Target, the bacteriophage SP-beta YorD domain-containing protein from Bacillus cereus: MRIYILVRDDIVVAYSEDIYLDGSIEMYIEEIPNDLIDGYYKLINGEIVIDEILKEEILNSQKPPVLDEPKPNEVDVLKQQNAFLTKQVAELNLSNKVLAQQQASLLKILAEKGIL

Starting design, a 94-residue minibinder: SLGEPIQALEITPKVKDDDGNEFELLLNVNVYLPKPNTFTILIDVYDADDPDGEPVTVTVNFPSPSQELLLDLQVQAIEKAIKKGKEEVIRRRQ

Predicted complex (target, then binder):
């Protein structure tokens, strides 16, 4: 199947099956990996390869903190899980604000281009 | 499968056919978060006079972007979706 892959510093940072992305590379592959854009695929010598060190770093950074064994009581475990979930909710709300500000910037650019 | 979009924008750009006649497209520009750290821009392009017709659909997939990269990808996707959708609507009207 044909895809257009955008690469920065050898890392796959976007793809489209439908449109040519400016600066992208046209490739033909049998199947698009479901984790292609998870940040650890690189384009090396015309081939898409996994950087296993980078993959491990990225996957570890996405895990919630694990309470190691010493065995806190259940109340302490729940408090720490609640704190982690509260942080995740706060980070999502901040991302929504940034996306709303970015949509305003997008509308400004589209107006300047005469698309609106 | 994609869930609810985290951003949605509807625009109606005016375009011209080969004879210079103006018509409108209808673009539904959506951004989805189908997985943690995976973003999908999905644009459905319709003839504004036939919004129940089959859309021309374009997609772009990327990880959690910088603000600049997201903006650049959205602008490119919209411009190229307009071109692709315009060409298909012109073809259907012939």
């Amino acid at each position: 199947m044909r895809i257009y892959i955008l690469v920065r510093d050898d890392i796959v940072v976007a793809y489209s099956e439908d449109i040519y992305l400016d600066g992208s590379i046209e490739m033909y592959i049998e199947e698009i990996p479901n984790d292609l854009i998870d940040g650890y695929y690189k384009l090396i010598n015309g081939e898409i390869v996994i950087d296993e060190i980078l993959k491990e770093e990225i996957l570890n950074s996405q895990k919630p903190p694990v309470l190691d064994e010493p065995k806190p009581n259940e109340v302490d475990v729940l408090k720490q899980q609640n704190a982690f979930l509260t942080k995740q909710v706060a980070e999502l709300n901040l991302s929504n604000k940034v996306l709303a500000q970015q949509q305003a910037s997008l509308l400004k650019i589209l107006a300047e281009k005469g698309i609106l | 499968s994609l869930g609810e979009p985290i951003q949605a924008l509807e625009i109606t750009p005016k375009v011209k056919d080969d004879d210079g006649n103006e018509f409108e497209l209808l673009l539904n520009v959506n951004v989805y978060l189908p997985k943690p750290n995976t973003f999908t821009i999905l644009i459905d392009v319709y003839d504004a006079d036939d919004p129940d017709g089959e859309p021309v659909t374009v997609t772009v997939n990327f990880p959690s972007p910088s603000q600049e990269l997201l903006l650049d990808l959205q602008v490119q996707a919209i411009e190229k979706a307009i071109k692709k959708g315009k060409e298909e609507v012109i073809r259907r009207r012939q």

The site had two parts. One was a target helix running through Leu99, Leu106 and Leu110, with Ile115 and Leu116 just beyond it. The other was the target strand from Val13 to Ser16, with the loop from Asp18 to Asp22 and a neighboring loop carrying Ile37 and Asp38. The binder's first strand lay against the helix, its fifth strand paired with the target strand, and its own helix touched both parts. All structures and effects on binding here were computed predictions, and none was measured.

The first variant was L71I/Q76M. Binder Leu71 had rested on target Gln102, Ser105, Leu106 and Ile109, and Gln76 had hydrogen-bonded to the backbone of target Asp22. With these edits in place, the target was predicted to be engaged less well than by the starting design. Ile71 reached only Gln102, while Met76 touched target Leu21 and Asp22 without the hydrogen bond. Either loss could have been responsible.

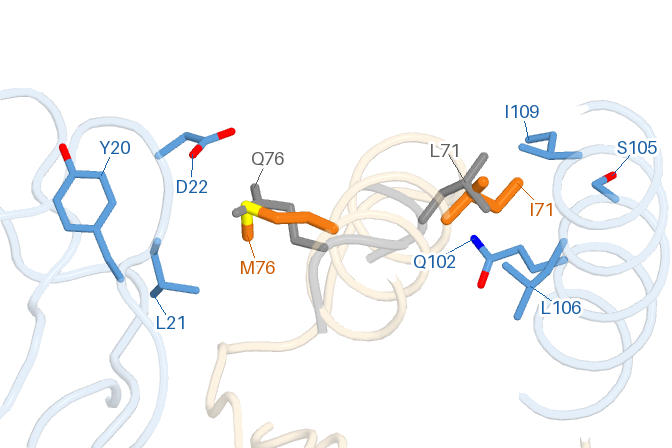
L71I/Q76M near target Asp22, Gln102 and Leu106, with old side chains gray, new ones orange and target residues blue. Only one of the repeated predictions is pictured each time, with dashes for its possible hydrogen bonds; some don't hold up in repeat predictions, and the text doesn't count them.

L71S/Q76I replaced the same leucine on the target helix and the same glutamine at the target loop. For this variant, predicted binding deteriorated sharply, and no reliable bound arrangement emerged. Serine is too small to cover the leucine's patch and isoleucine has no polar side chain, so both anchors may have failed together.

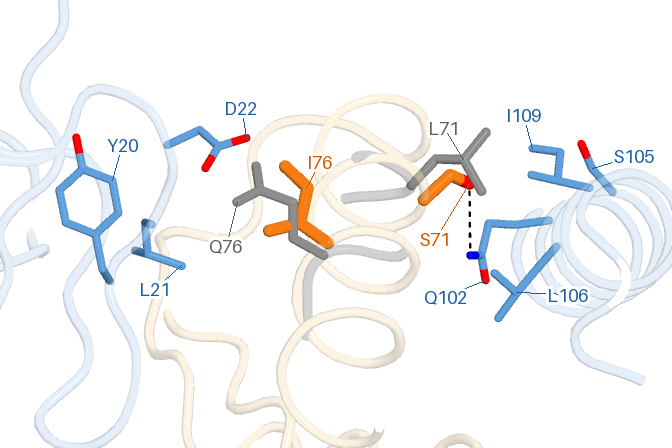
L71S/Q76I with target Asp22, Gln102, Leu106 and Ile109.

V58R/Q76R changed binder Val58, which lay against target Asp18 and Ile19, along with the Gln76 contact to target Asp22. Carrying these edits, the binder formed a far weaker predicted interaction than the starting design and could not be placed with confidence. Arginine might seem suited to an acidic loop, but its bulk may not have fitted at one or both positions.

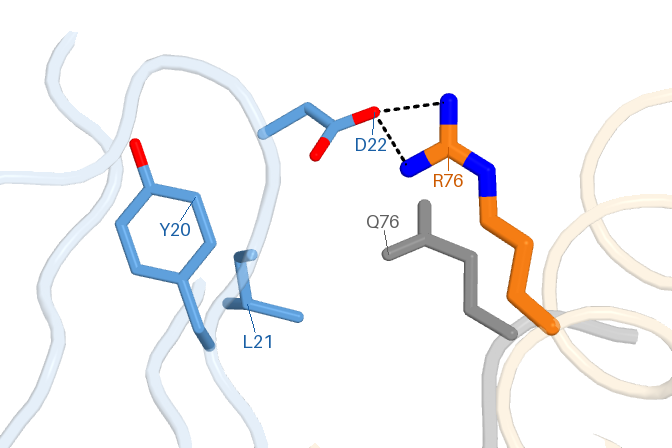
Q76R beside target Tyr20, Leu21 and Asp22.

In L9K/L71M, the replaced residues were Leu9, which touched target Leu107, and Leu71 on the target helix. The calculations indicated that the pair disfavored complex formation. Both new side chains kept the old partners, but binder Ala8 lost its backbone hydrogen bond to target Gln103. A charge beside Leu107 may have disturbed the first strand, although methionine could also have contributed.

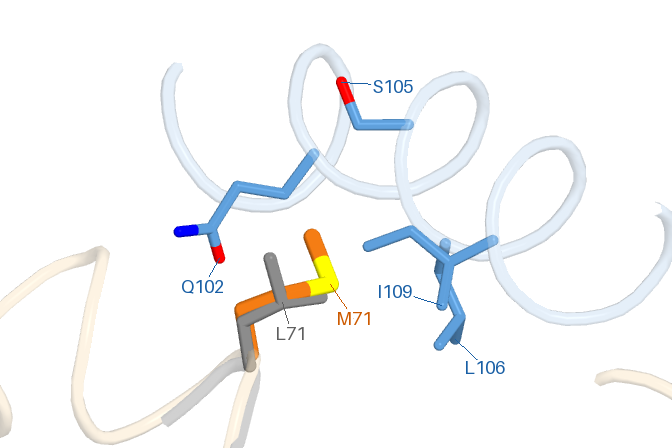
L71M with target Gln102, Ser105, Leu106 and Ile109.

Q74N shortened a binder side chain that leaned on target Leu106. With it in place, the modelled engagement was about as good as before. Asn74 still reached Leu106, so the extra length seemed unnecessary. The starting design was retained.

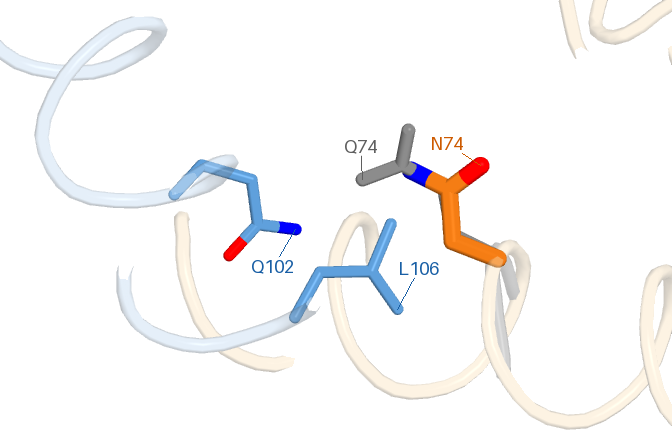
Q74N beside target Gln102 and Leu106.

P13A/K84Y removed a proline contacting target Ile115 and a lysine hydrogen-bonded to the backbone of target Asp18. Predicted binding deteriorated. Ala13 only grazed Ile115, Tyr84 lay on target Ile19 instead of bonding to Asp18, and binder Lys80 lost its hydrogen bond to target Tyr20. The aromatic contact apparently did not make up for these losses.

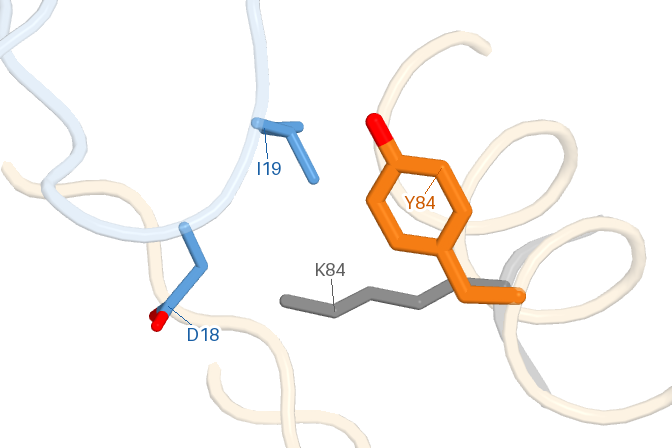
K84Y beside target Asp18 and Ile19.

K80L altered a lysine that lay along target Ile19 and Tyr20, hydrogen-bonded to the Tyr20 backbone and formed a salt bridge with target Asp22. Carrying this edit, the binder had a weaker computed interaction, with no dependable docking geometry. Leucine offers hydrocarbon but no charged tip, suggesting that the polar contacts mattered here.

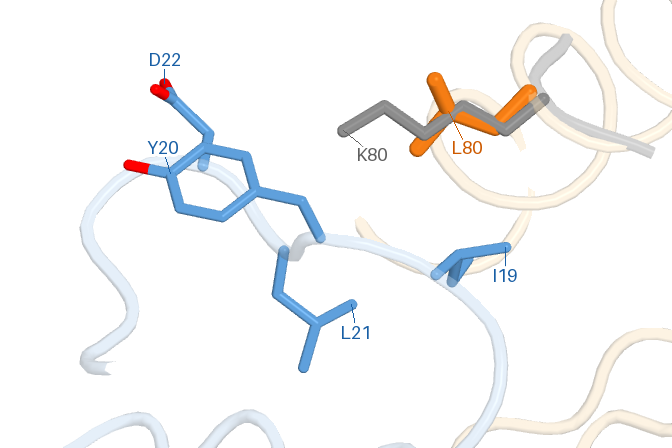
K80L with target Ile19, Tyr20 and Asp22.

L70V/L73K changed two binder helix leucines, which had touched target Gln102 and Ala14, respectively. The calculations indicated that this strongly disfavored complex formation, and the binder's position became uncertain. Burying a lysine near Ala14 could have been costly, as could valine's poorer fit to a helix.

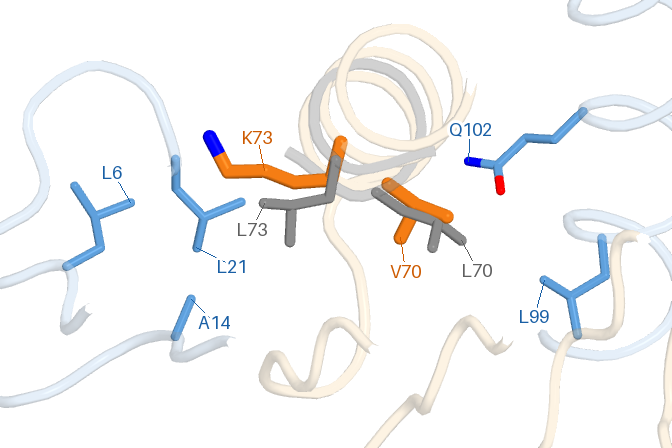
L70V/L73K with target Leu6, Ala14, Leu21 and Gln102.

L71S/K84Q revisited Leu71 on the target helix and Lys84 at the target Asp18 backbone. With these edits, the target was predicted to be engaged less well than by the starting design. Gln84 preserved the hydrogen bond, whereas Ser71 traded broad packing for a hydrogen bond to target Gln102, making serine the likelier cause. The drop was smaller than with L71S/Q76I, hinting that Q76I had carried a cost of its own.

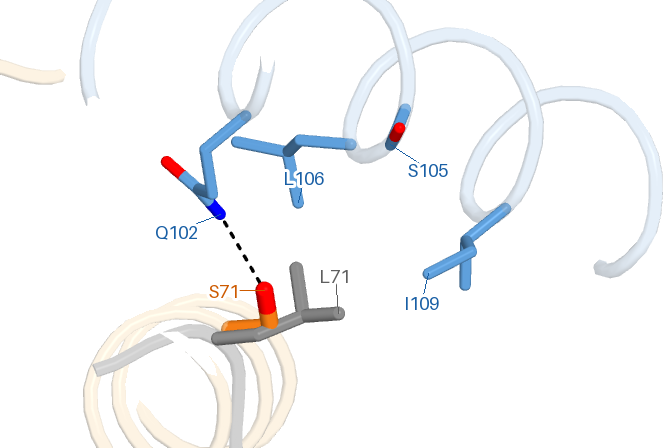
L71S with target Gln102, Ser105, Leu106 and Ile109.

F39Y/N61H changed Phe39, which only brushed target Ile37, and Asn61, which rested on target Tyr15 and paired with its backbone. For this variant, predicted binding improved, and it became the best design so far. His61 kept the Tyr15 contacts, and Tyr39 lay against target Leu99. That added packing may have helped, but the edits were not tested separately.

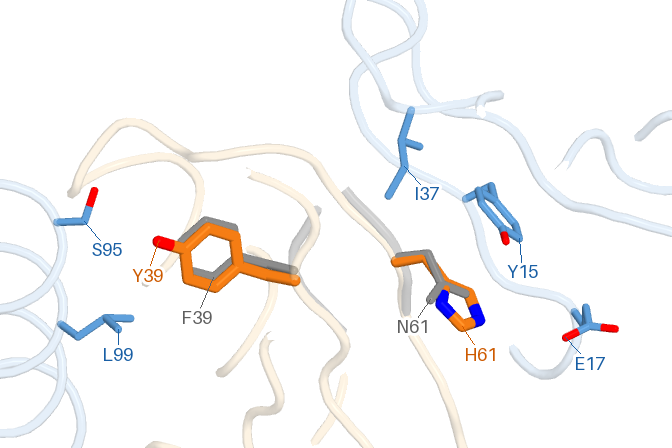
F39Y/N61H with target Tyr15, Ile37 and Leu99.

Y39E then replaced the tyrosine resting on target Leu99. Carrying it, the binder formed a far weaker predicted interaction than the best design so far. Glu39 touched target Ile37 and sat close to target Asp38, while binder Ile6 and Gln7 lost contacts with Leu99. Repulsion between the carboxylates and loss of the ring were both plausible causes.

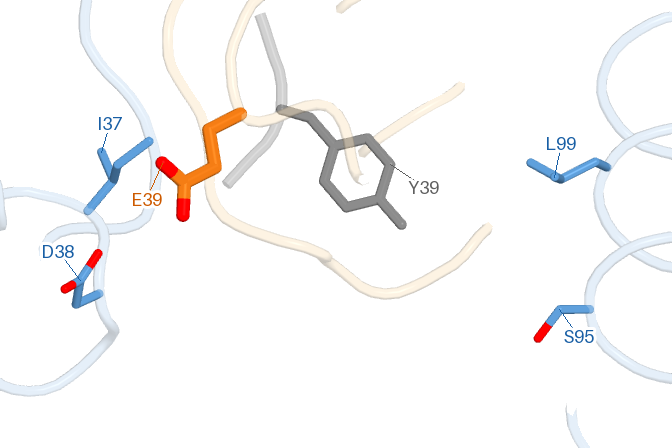
Y39E with target Ile37, Asp38 and Leu99.

I43V/P63K combined an edit at Ile43, which had no stable target contact, with one at Pro63, which sat against target Val13 and Ile37. The calculations indicated that the pair favored complex formation, and it was carried forward alongside F39Y/N61H. Val43 made no lasting contact either, but Lys63 touched target Gly39 and formed a backbone hydrogen bond with Val13. Proline lacks a backbone NH, so replacing it probably allowed the strand pairing to extend, though a contribution from Val43 was not excluded.

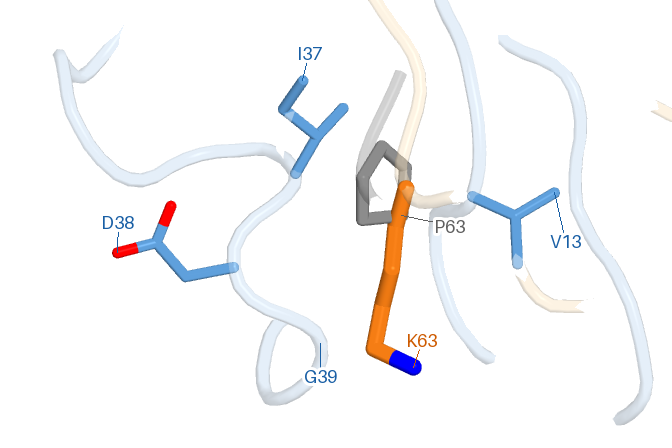
P63K with target Val13, Ile37 and Gly39.

K63E/L70I reversed the charge of the residue paired with target Val13 and changed the leucine touching target Gln102. With these edits, modelled engagement was about equal to that of the best design so far, which was kept. Glu63 retained the backbone bond and touched target Ile37, while Ile70 made no persistent contact. This fitted the idea that the backbone at position 63 mattered more than its charge.

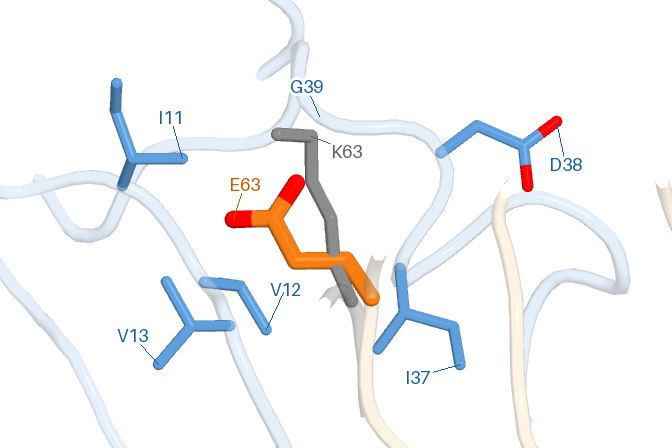
K63E with target Val13, Ile37, Asp38 and Gly39.

K80R/I82Q changed the lysine bridging to target Asp22 and an isoleucine lying on target Ile115. Predicted binding persisted essentially unchanged, and the edits were not kept. Arg80 reproduced the salt bridge and the hydrogen bond to target Tyr20, which leucine could not have supplied. Gln82 hardly reached Ile115, suggesting that this contact was dispensable.

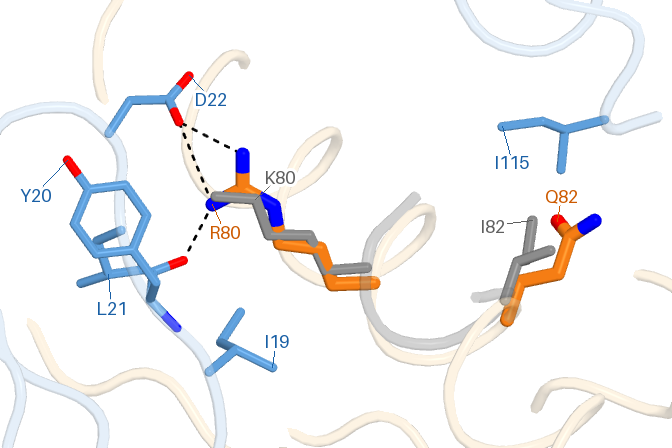
K80R/I82Q with target Tyr20, Asp22 and Ile115.

I78K replaced a binder isoleucine seated against target Leu106 and Leu110. Carrying it, the binder had a weaker computed interaction than the best design so far. Lys78 found no stable partner, the binder shifted, and its first strand lost contacts with target Leu99 and Gln103. The leucine patch probably could not accommodate a charge.

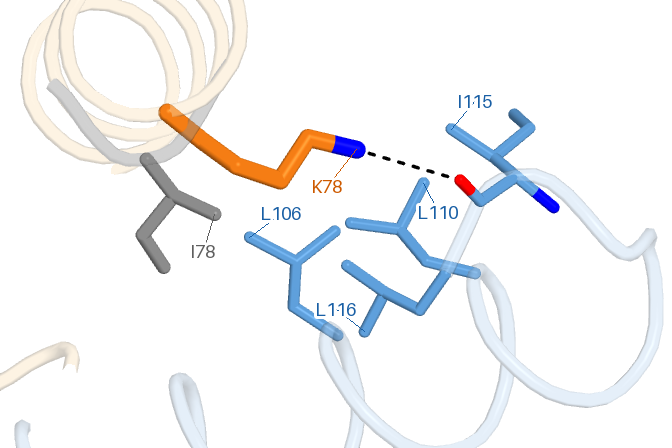
I78K with target Leu106, Leu110 and Ile115.

A8M/E79F altered Ala8, whose backbone bonded to target Gln103, and Glu79, which formed a salt bridge with target Lys113. The calculations indicated that the pair was roughly neutral toward complex formation, and it was set aside. Met8 kept the backbone bond, and Phe79 spread across target Leu110, Lys113 and Ile115. Hydrophobic packing may have compensated for the lost salt bridge.

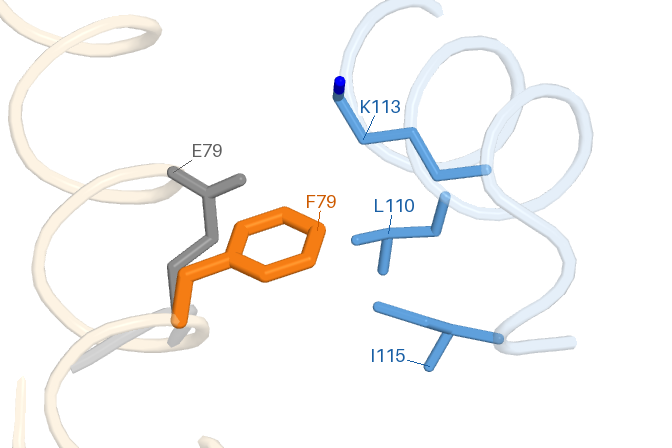
E79F with target Leu110, Lys113 and Ile115.

L9I/H61N changed the leucine on target Leu107 and restored asparagine opposite target Tyr15. With these edits, the target was predicted to be engaged about as well as by the best design so far, which stayed in place. Ile9 only skimmed the target helix and binder Ala8 lost its bond to target Gln103, while Asn61 kept the Tyr15 contacts. Histidine thus seemed inessential, pointing tentatively to Tyr39 for the earlier gain.

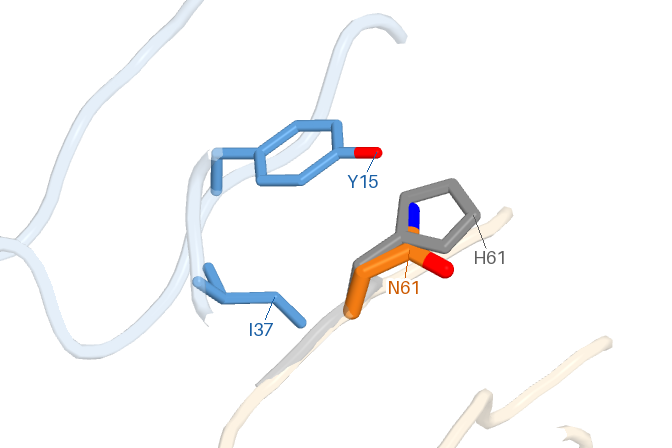
H61N with target Tyr15 and Ile37.

A8S added a hydroxyl to the residue whose backbone bonded to target Gln103. Predicted binding remained about the same, and the edit was not adopted. Ser8 preserved the bond, as Met8 had, consistent with a contact that depended little on the side chain.

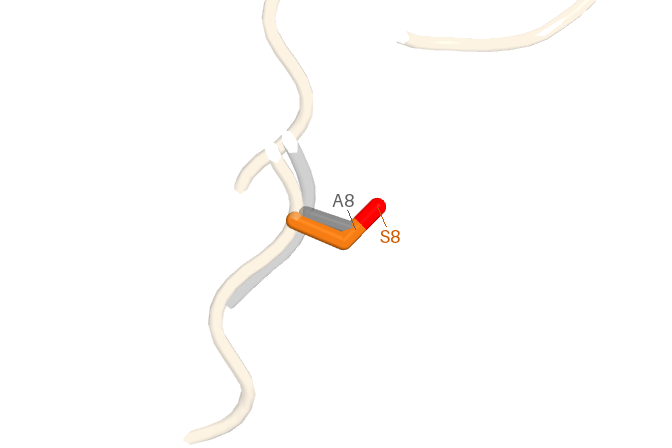
A8S, with no target residue near enough to be drawn.

S64G removed the side chain of a binder loop residue that had no regular target contact. Carrying it, the binder formed a stronger predicted interaction than the best design so far, and the edit was kept. Gly64 had no steady partner either, but binder Lys63 gained contact with target Ile37, and binder Leu69 with target Val13. Glycine's backbone freedom may have let its neighbors settle against the target.

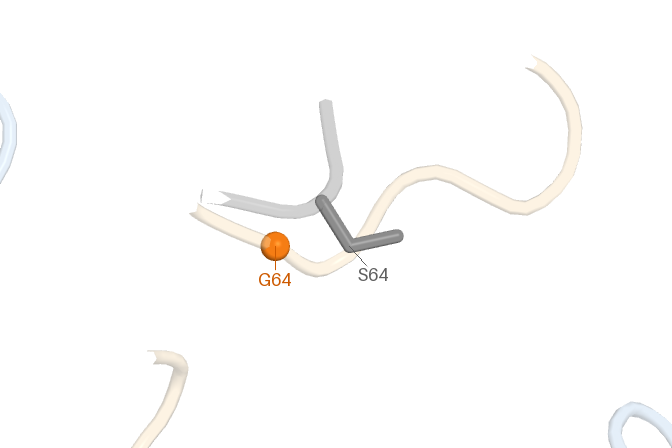
S64G, with no target residue within drawing range.

The best design overall carried F39Y/I43V/N61H/P63K/S64G. It was predicted to bind far better than the starting design, with a confidently modelled interface.

Final design: SLGEPIQALEITPKVKDDDGNEFELLLNVNVYLPKPNTYTILVDVYDADDPDGEPVTVTVHFKGPSQELLLDLQVQAIEKAIKKGKEEVIRRRQ

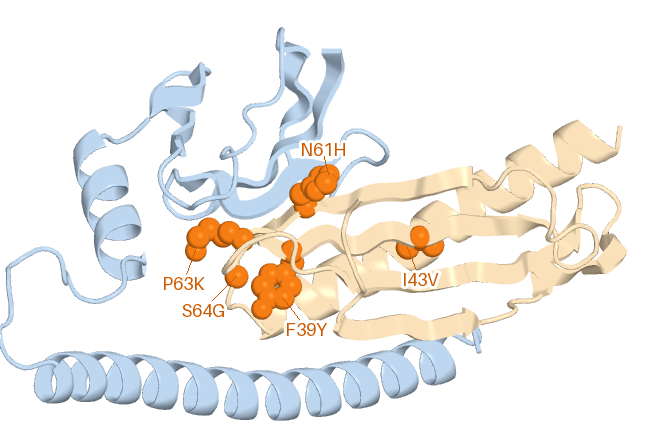
The final complex, with the target pale blue, the binder pale orange and side chains that differ from the start as orange spheres.

Taken together, the predictions favored a binder that held both the target's helix and its strand and loop region. On the helix, they favored hydrophobic Ile78 against target Leu106 and Leu110 and, less certainly, Leu71 against target Leu106 and Ile109. Along the target strand, they favored backbone pairing from binder positions 61 and 63 to target Tyr15 and Val13, with a non-proline residue at 63 and glycine at 64. At the target loop, they favored lysine or arginine at binder position 80 to reach Asp22 and the Tyr20 backbone, and probably Gln76 as well. An aromatic residue was preferred at binder position 39, although its contact with target Leu99 was not a steady feature of the final model.

Binder positions 8, 74, 79 and 82 appeared tolerant of the substitutions tried. The clearest things to avoid in the predictions were glutamate at binder position 39 near target Asp38, lysine at 78 and leucine at 80. Replacing Leu71 or Gln76, or placing lysine at 9 or 73 or arginine at 58, also looked unfavorable, but only on the evidence of paired edits.